# A nanobody against a putative PIN-family toxin

Target, a putative PIN-family toxin from a Pseudomonadota toxin-antitoxin system: MKAMLLDTNVLVAALSSARGASYALLQAVASARLRMVASPAVWLEYESVLKRDEIRALHGFSVDQVDAFLSALAVWVEPVILHYIWRPQLRDPGDEMVLEAAVNARVHALVTCNVRDFSMVAPRFSLAVKTPAQALAFLEDAL

Starting binder, a 112-residue nanobody (VHH): EVQLVESGGGLVQAGGSLRLSCVASGIDISTEAMAWYRQPPGNERDWVATIARSTARYADSVKGRFTVSRDNAKNTLYLQMNSLEPEDTATYYCWDFMGKIWGQGTLVTVSS

Predicted complex (target, then binder):
């Protein structure tokens, strides 16, 4: 079964539209057709970003609804254990934490709406970086 | 079109039990995270319980008294409410997190 790490912007997209590839990926996670992984640092990033006022304007959840959603998501998500630590490769600490978790978990893909944020560094780790649409197509090809 | 329809509410004496149902159409609830919320008269909606796959979580105020479950073949979410108290009086709603859809609600009144 494919394992993926979903960048926070994928969760934002999934909660903002019920008709996109990001939403379909979360449905695949919910039905155990896709393994989703996160480290503690990535998880804290999810909570922090989803609760920002400007992000809540996009998905429409209250802070309490974000907490309840994250509680449900935690049932589906597999923890990442960090074995490999390196000097920062990226300027944004949030992107660095996402890269670190994806490499340590040996995911089949890091999924992000902003592939360019990772495109220069990902090949150094043999890490596939995909948009939600590419990830969904990749998942469906394995069927 | 996605719809959630609650039923099973009514008047019950304190200490009694009720089972609420939420029938979904237009979605497959087995691929969703679902919740029950309640709105006491004159108050905001409060979270009651969440179910994702086979794992359920509960608000402290209902823990041990309420059980959320679902029947995927009937596409139906349930809330079994036991040991009801007057404070449980509210309109109960089912909620689909990813679809962002509410049902119409079903009223539960617990008399002392």
């Amino acid at each position: 079964m494919k394992a993926m790490l979903l960048d926070t912007n994928v969760l934002v997209a999934a909660l903002s539209s019920a008709r996109g590839a990001s939403y379909a990926l979360l449905q695949a996670v919910a039905s155990a057709r896709l393994r989703m992984v996160a480290s503690p640092a990535v998880w804290l990033e999810y909570e922090s970003v989803l609760k920002r006022d400007e992000i809540r304007a996009l998905h429409g959840f209250s802070v309490d609804q974000v907490d309840a959603f994250l509680s449900a998501l935690a049932v589906w998500v597999e923890p990442v254990i960090l074995h490999y630590i390196w000097r920062p490769q990226l300027r944004d600490p949030g992107d660095e934490m996402v890269l670190e978790a994806a490499v340590n978990a040996r995911v089949h893909a890091l999924v992000t709406c902003n592939v360019r944020d990772f495109s220069m560094v990902a090949p150094r780790f043999s890490l596939a970086v995909k948009t939600p649409a590419q990830a969904l197509a990749f998942l469906e090809d394995a069927l | 079109e996605v719809q959630l329809v609650e039923s099973g509410g009514g008047l019950v004496q304190a200490g009694g039990s009720l089972r609420l149902s939420c029938v979904a159409s237009g979605i497959d609830i087995s691929t969703e995270a679902m919740a029950w919320y309640r709105q006491p008269p004159g108050n905001e909606r409060d979270w009651v319980a969440t179910i994702a796959r086979s794992t359920a979580r509960y608000a402290d105020s209902v823990k041990g008294r309420f059980t959320v479950s679902r029947d995927n073949a009937k596409n139906t979410l349930y809330l079994q409410m036991n040991s009801l108290e007057p404070e449980d009086t509210a309109t109960y709603y089912c909620w689909d997190f990813m679809g962002k859809i509410w049902g119409q609600g079903t009223l539960v009144t617990v008399s002392s």

The site is mostly helical. Target residues Y23, L26, Q27 and A30 form one part, and a stretch including A68, F69, S71, A72, V75 and W76 forms another, with L15, H59 and the loop residue F61 also involved. Numbering is sequential along each chain and follows no antibody scheme.

All structures and effects come from comparing computed models, and none is measured. Each mutant is made from, and compared with, the parent sequence, meaning the best design so far.

## 1. T31N and M98V

Following T31N and M98V, the target is predicted to be bound far worse than by the parent sequence. In the parent, T31 in CDR1 rests against target S31, and M98 in CDR3 lies across target Y23, L26 and Q27. The mutant has no reliable pose. A short, branched valine may lack the reach of methionine, but the two mutations cannot be separated. Neither is kept.

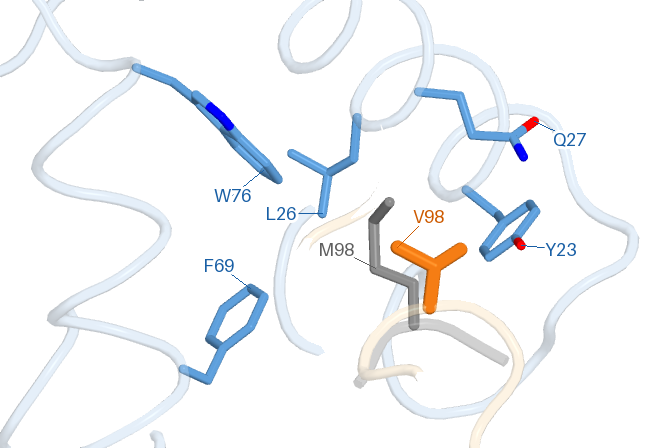
M98V overlaid on the parent pose near target Y23, L26 and Q27, with the old side chain gray, the new one orange and target residues blue. These views use one predicted model apiece and draw its polar contacts as dashes; a bond that most other predictions lack is treated as absent in the text.

## 2. T31R

Predicted binding of the target improves greatly after T31R. Arginine keeps the contact with target S31 and also packs against target Q27. Its longer side chain probably covers more surface, apparently enough to offset a nearby like charge, target R33. T31R enters the parent sequence.

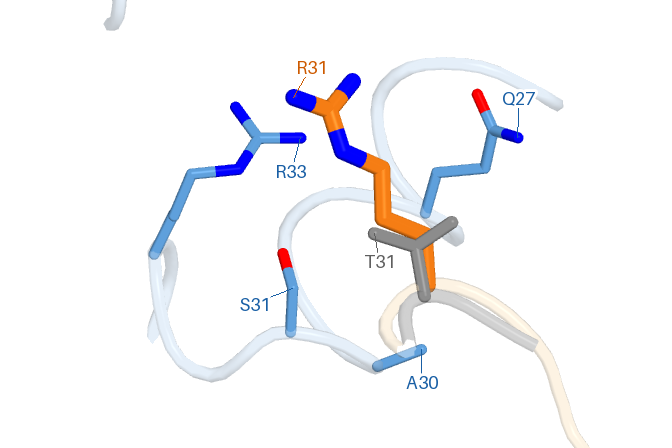
T31R with target Q27, A30, S31 and R33.

## 3. E32F and R57K

The computed verdict on E32F with R57K is much weaker binding. In CDR1, E32 hydrogen-bonds to target Y23 and Q27, whereas phenylalanine only packs against Y23. In CDR2, R57 lies against target S71, while lysine sits on target V75 and W76.

The whole binder shifts. Its Y37 gains a hydrogen bond to the target A68 backbone, W47 meets target V75, and T50 meets target W76. Meanwhile, binder R31 leaves target Q27, and binder A33 leaves W76. The new contacts evidently do not make up for the old, though neither mutation can be singled out. Both are dropped.

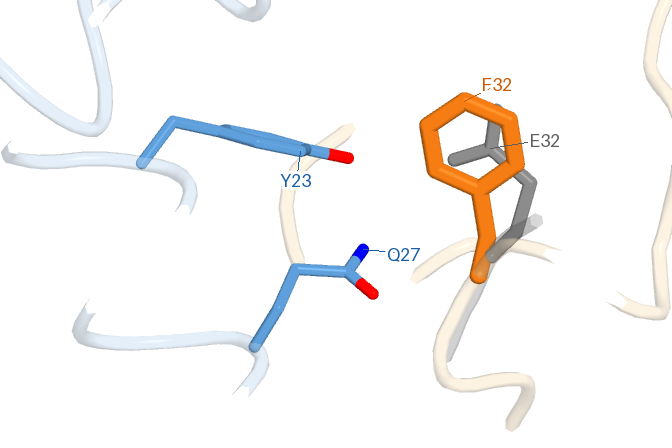
E32F with target Y23 and Q27, the parent binder overlaid on the new pose.

## 4. S30T and T55F

As for S30T and T55F, the binder ends up with far poorer predicted binding. S30 in CDR1 only grazes target A30 and S31, while T55 in CDR2 packs against target V75. The mutant cannot be placed with confidence. A phenyl ring may be too large for the space beside V75, although S30T could also contribute. The parent sequence stands.

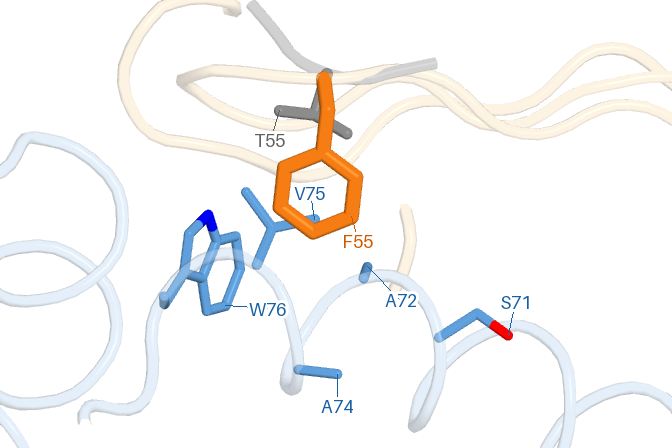
T55F overlaid on the parent pose near target S71, A72, V75 and W76.

## 5. R53K

The modelled effect of R53K on target engagement is a large reduction. R53 in CDR2 hydrogen-bonds to the backbone of target V29 and A30 and packs against target A32 and W76. With lysine, no dependable pose emerges. Lysine keeps the charge but lacks the broad guanidinium group that can bridge neighbouring carbonyls, which this parent seems to rely on. The mutation is set aside.

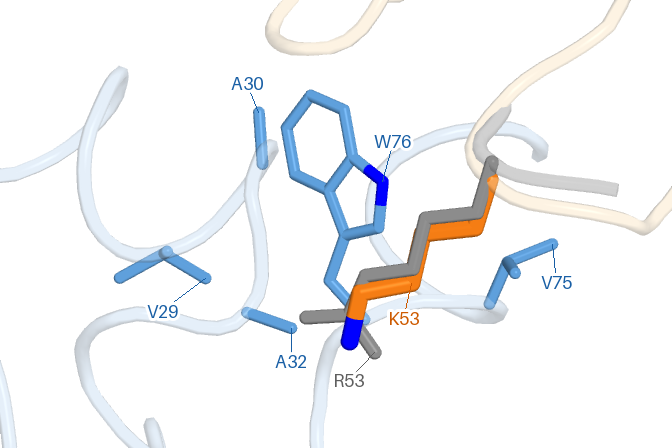
R53K overlaid on the parent pose near target V29, A30, A32 and W76.

## 6. T55I

According to the prediction, the T55I mutant binds far worse than the parent sequence. Threonine packs against target V75, yet the more hydrophobic isoleucine hardly reaches it, and binder R57 loses its contact with target S71. Together with mutant 4, this suggests that the position needs threonine's small size or its hydroxyl. T55 stays.

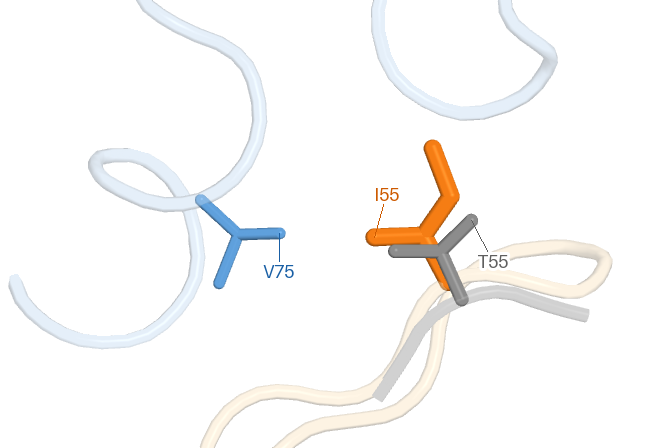
T55I beside target V75, the parent binder overlaid on the new pose.

## 7. A52N and M98Y

With A52N and M98Y, the target is expected to be bound much less well. A52 in CDR2 nestles against target A72, V75 and W76, and M98 spans target Y23, L26, Q27 and W76. The mutant's placement is uncertain. Asparagine brings a larger, polar group to a hydrophobic patch, and tyrosine replaces a flexible chain with a rigid ring, so either could be responsible. Neither is carried forward.

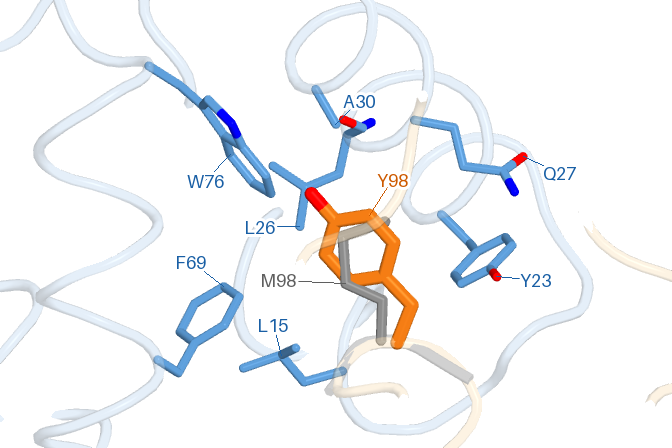
M98Y overlaid on the parent pose near target Y23, L26, Q27 and W76.

## 8. E32F and R53K

Modelled binding improves after E32F and R53K together. Position 32 gives up its hydrogen bonds to target Y23 and Q27, and the new ring settles among target A30, F69, L73 and W76. Position 53 gives up the target V29 and A30 backbone and packs against V75 and W76. Binder W95 gains contact with target Q65, and the M98 backbone hydrogen-bonds to target Y23. Binder R31 moves away from target Q27 and R33, and binder A33 loses W76.

Both mutations appear in earlier mutants with much poorer predicted binding, so context matters. Plausibly, burying F32 supplies a hydrophobic anchor that makes the R53 hydrogen bonds dispensable. In mutant 3, with R53 and K57, the ring does not occupy this patch. Both mutations join the parent sequence.

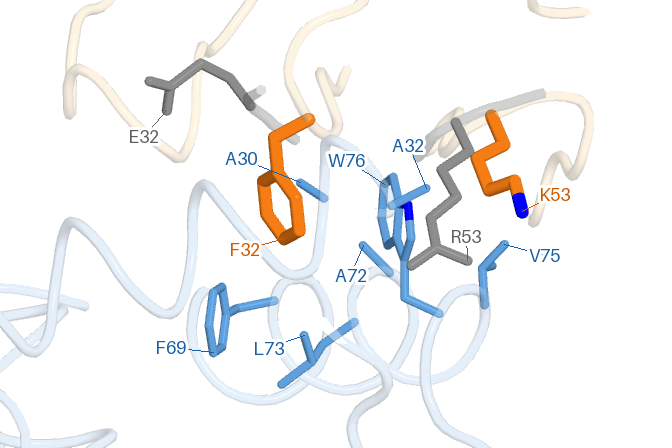
E32F and R53K with target A30, F69, L73, V75 and W76.

## 9. T50V

For T50V, the predicted verdict is a steep decline in binding. T50 in CDR2 only brushes target A68 and A72. Valine, similar in shape but without the hydroxyl, packs against target W76, and the binder shifts. Binder Y37 and W95 gain contact with target A68, while F32 loses target A30, F69 and L73. As in mutant 3, position 50 meeting W76 accompanies a less favorable pose, and dislodging F32 is the likely cost. T50 is retained.

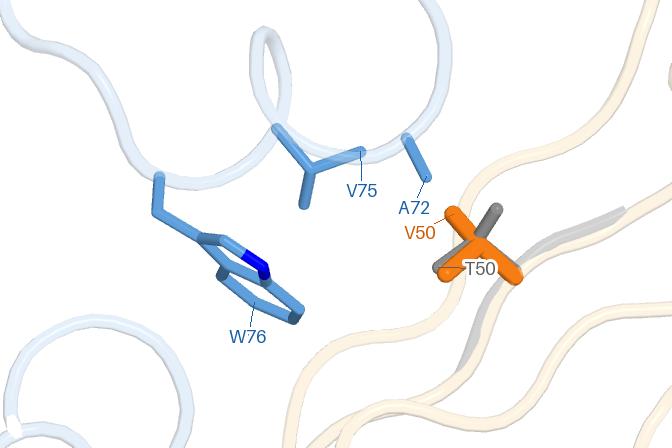
T50V with target A72, V75 and W76, the parent binder overlaid on the new pose.

## 10. K53M

As for K53M, the binder comes out far weaker in the prediction. K53 lies along target V75 and W76. Methionine might seem suited to that surface, but the mutant has no well-defined pose. The positive charge shared by lysine and arginine may matter, although the contacts do not show why. K53 stays.

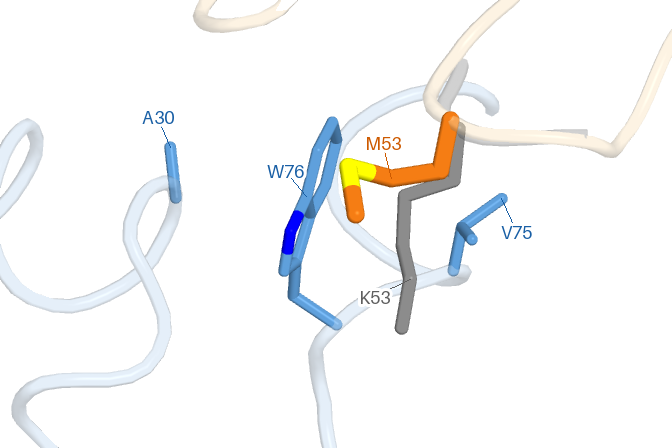
K53M overlaid on the parent pose near target A30, V75 and W76.

## 11. R31K and F97S

The computed effect of R31K with F97S is sharply reduced engagement. In this parent, R31 makes only glancing contact with target Y23 and A30, whereas F97 in CDR3 packs against target F61, A68 and F69. No trustworthy pose is found for the mutant. Replacing that ring with a small, polar serine is the likelier cause, but it is not tested alone. Both mutations are discarded.

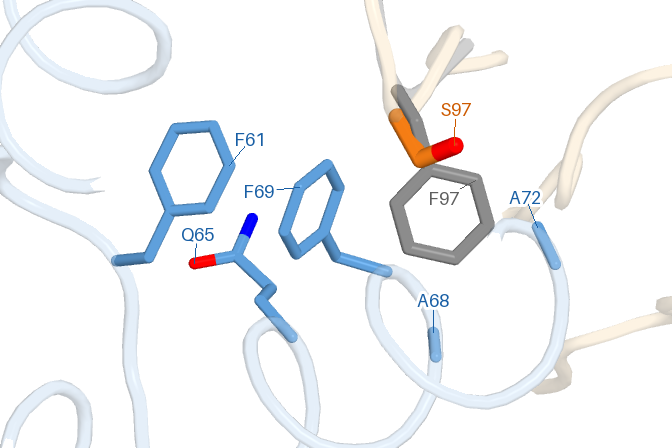
F97S with target F61, A68 and F69.

## 12. A52V and T55I

The prediction has the A52V and T55I mutant binding far worse than its parent. A52 fits against target A72, V75 and W76, with T55 also on V75. Both side chains grow, and the model no longer settles on a clear pose. Crowding is plausible, but T55I is already damaging alone in an earlier parent, so the effect of A52V is unresolved. The parent sequence is unchanged.

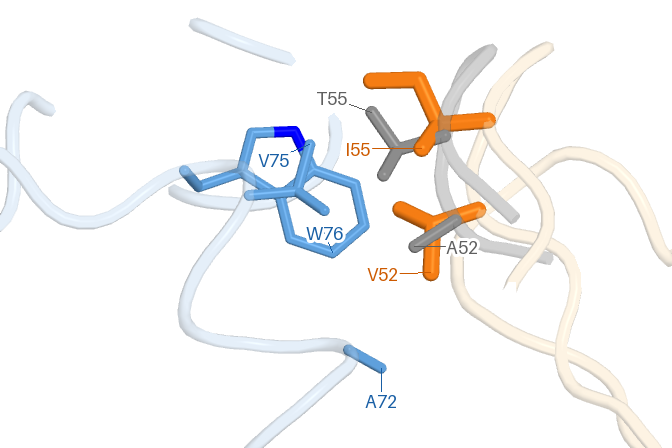
A52V and T55I with target A72, V75 and W76.

## 13. I27V and R57Q

Following I27V and R57Q, the target is predicted to be bound better. Position 27 in CDR1 has no stable target contact before or after. R57 hydrogen-bonds to target S71, while glutamine bonds to that residue's backbone and packs against it too. The shorter, neutral amide may fit this helix more closely, though an indirect effect of I27V on CDR1 cannot be excluded. Both are carried forward.

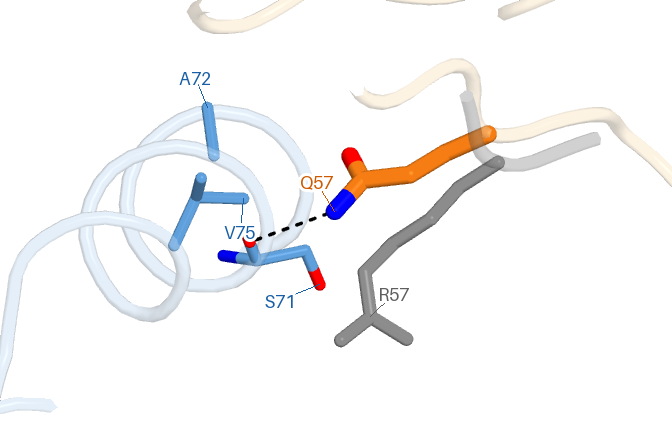
R57Q with target S71, A72 and V75.

## 14. K53V and K100Q

Computed binding deteriorates severely after K53V and K100Q. K53 packs against target V75 and W76. K100 in CDR3 hydrogen-bonds to the backbone of target L15 and H59 and lies against F61. The mutant's position on the target is unresolved. Valine loses length and charge, and glutamine loses an ammonium group well suited to backbone carbonyls, so either could explain the result. Both lysines stay.

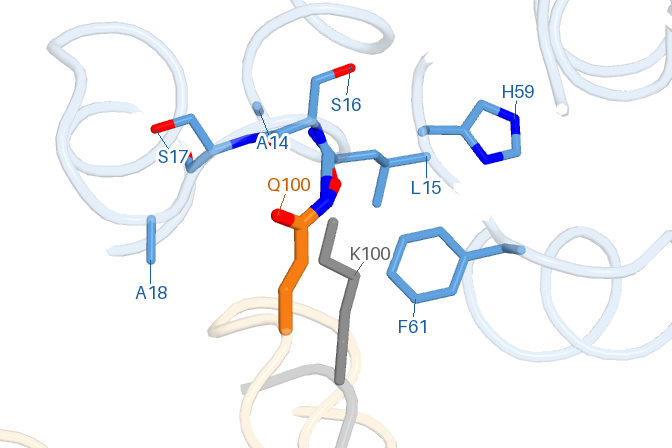
K100Q with target L15, H59 and F61.

## 15. F97L

The modelled verdict on F97L is weaker binding. Leucine keeps the contact with target A68 but loses F61 and F69. Binder R31 gains a hydrogen bond to target Y23, and F32 gains contact with target A72, without making up the difference. Hydrophobicity alone seems insufficient here, probably because the larger ring is needed to reach both target phenylalanines. F97 is kept.

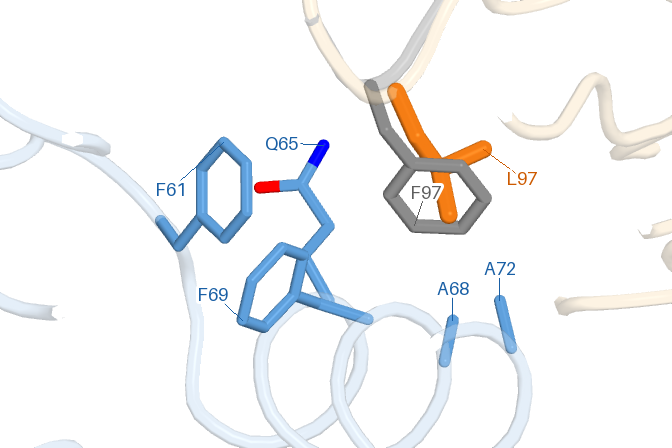
F97L with target F61, A68 and F69.

## The final design

The best design is mutant 13, which carries I27V, T31R, E32F, R53K and R57Q. It has a confidently modelled interface and is predicted to bind far better than the starting binder.

Final sequence: EVQLVESGGGLVQAGGSLRLSCVASGVDISRFAMAWYRQPPGNERDWVATIAKSTAQYADSVKGRFTVSRDNAKNTLYLQMNSLEPEDTATYYCWDFMGKIWGQGTLVTVSS

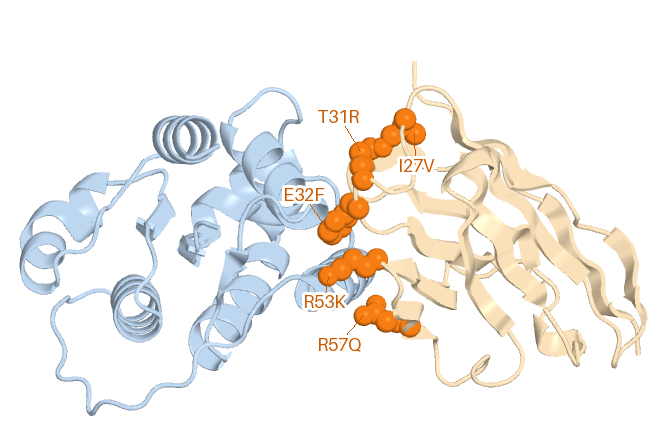
The final complex, with the target pale blue, the binder pale orange and side chains that differ from the start as orange spheres.

## What the target wants

The predictions favor aromatic binder residues on the hydrophobic helical face: F32 against target A30, F69, L73 and W76, and F97 against target F61, A68 and F69, with W95 alongside. F32 is favorable only in the mutants descended from its pairing with K53. Flexible M98 covers target Y23, L26 and Q27, and K100 bonds to the target L15 and H59 backbone, although neither is varied alone.

In CDR2, the predictions favor small side chains at 50, 52 and 55, a long cationic one at 53, and glutamine at 57 facing target S71, the last tested only with I27V. Arginine at 31 helps early, though its contacts later fade.

The models argue against adding bulk beside target V75, shrinking F97, removing the charge at 53, or making position 50 hydrophobic. Even conservative mutations can displace this binder, and their effects can depend on their neighbours.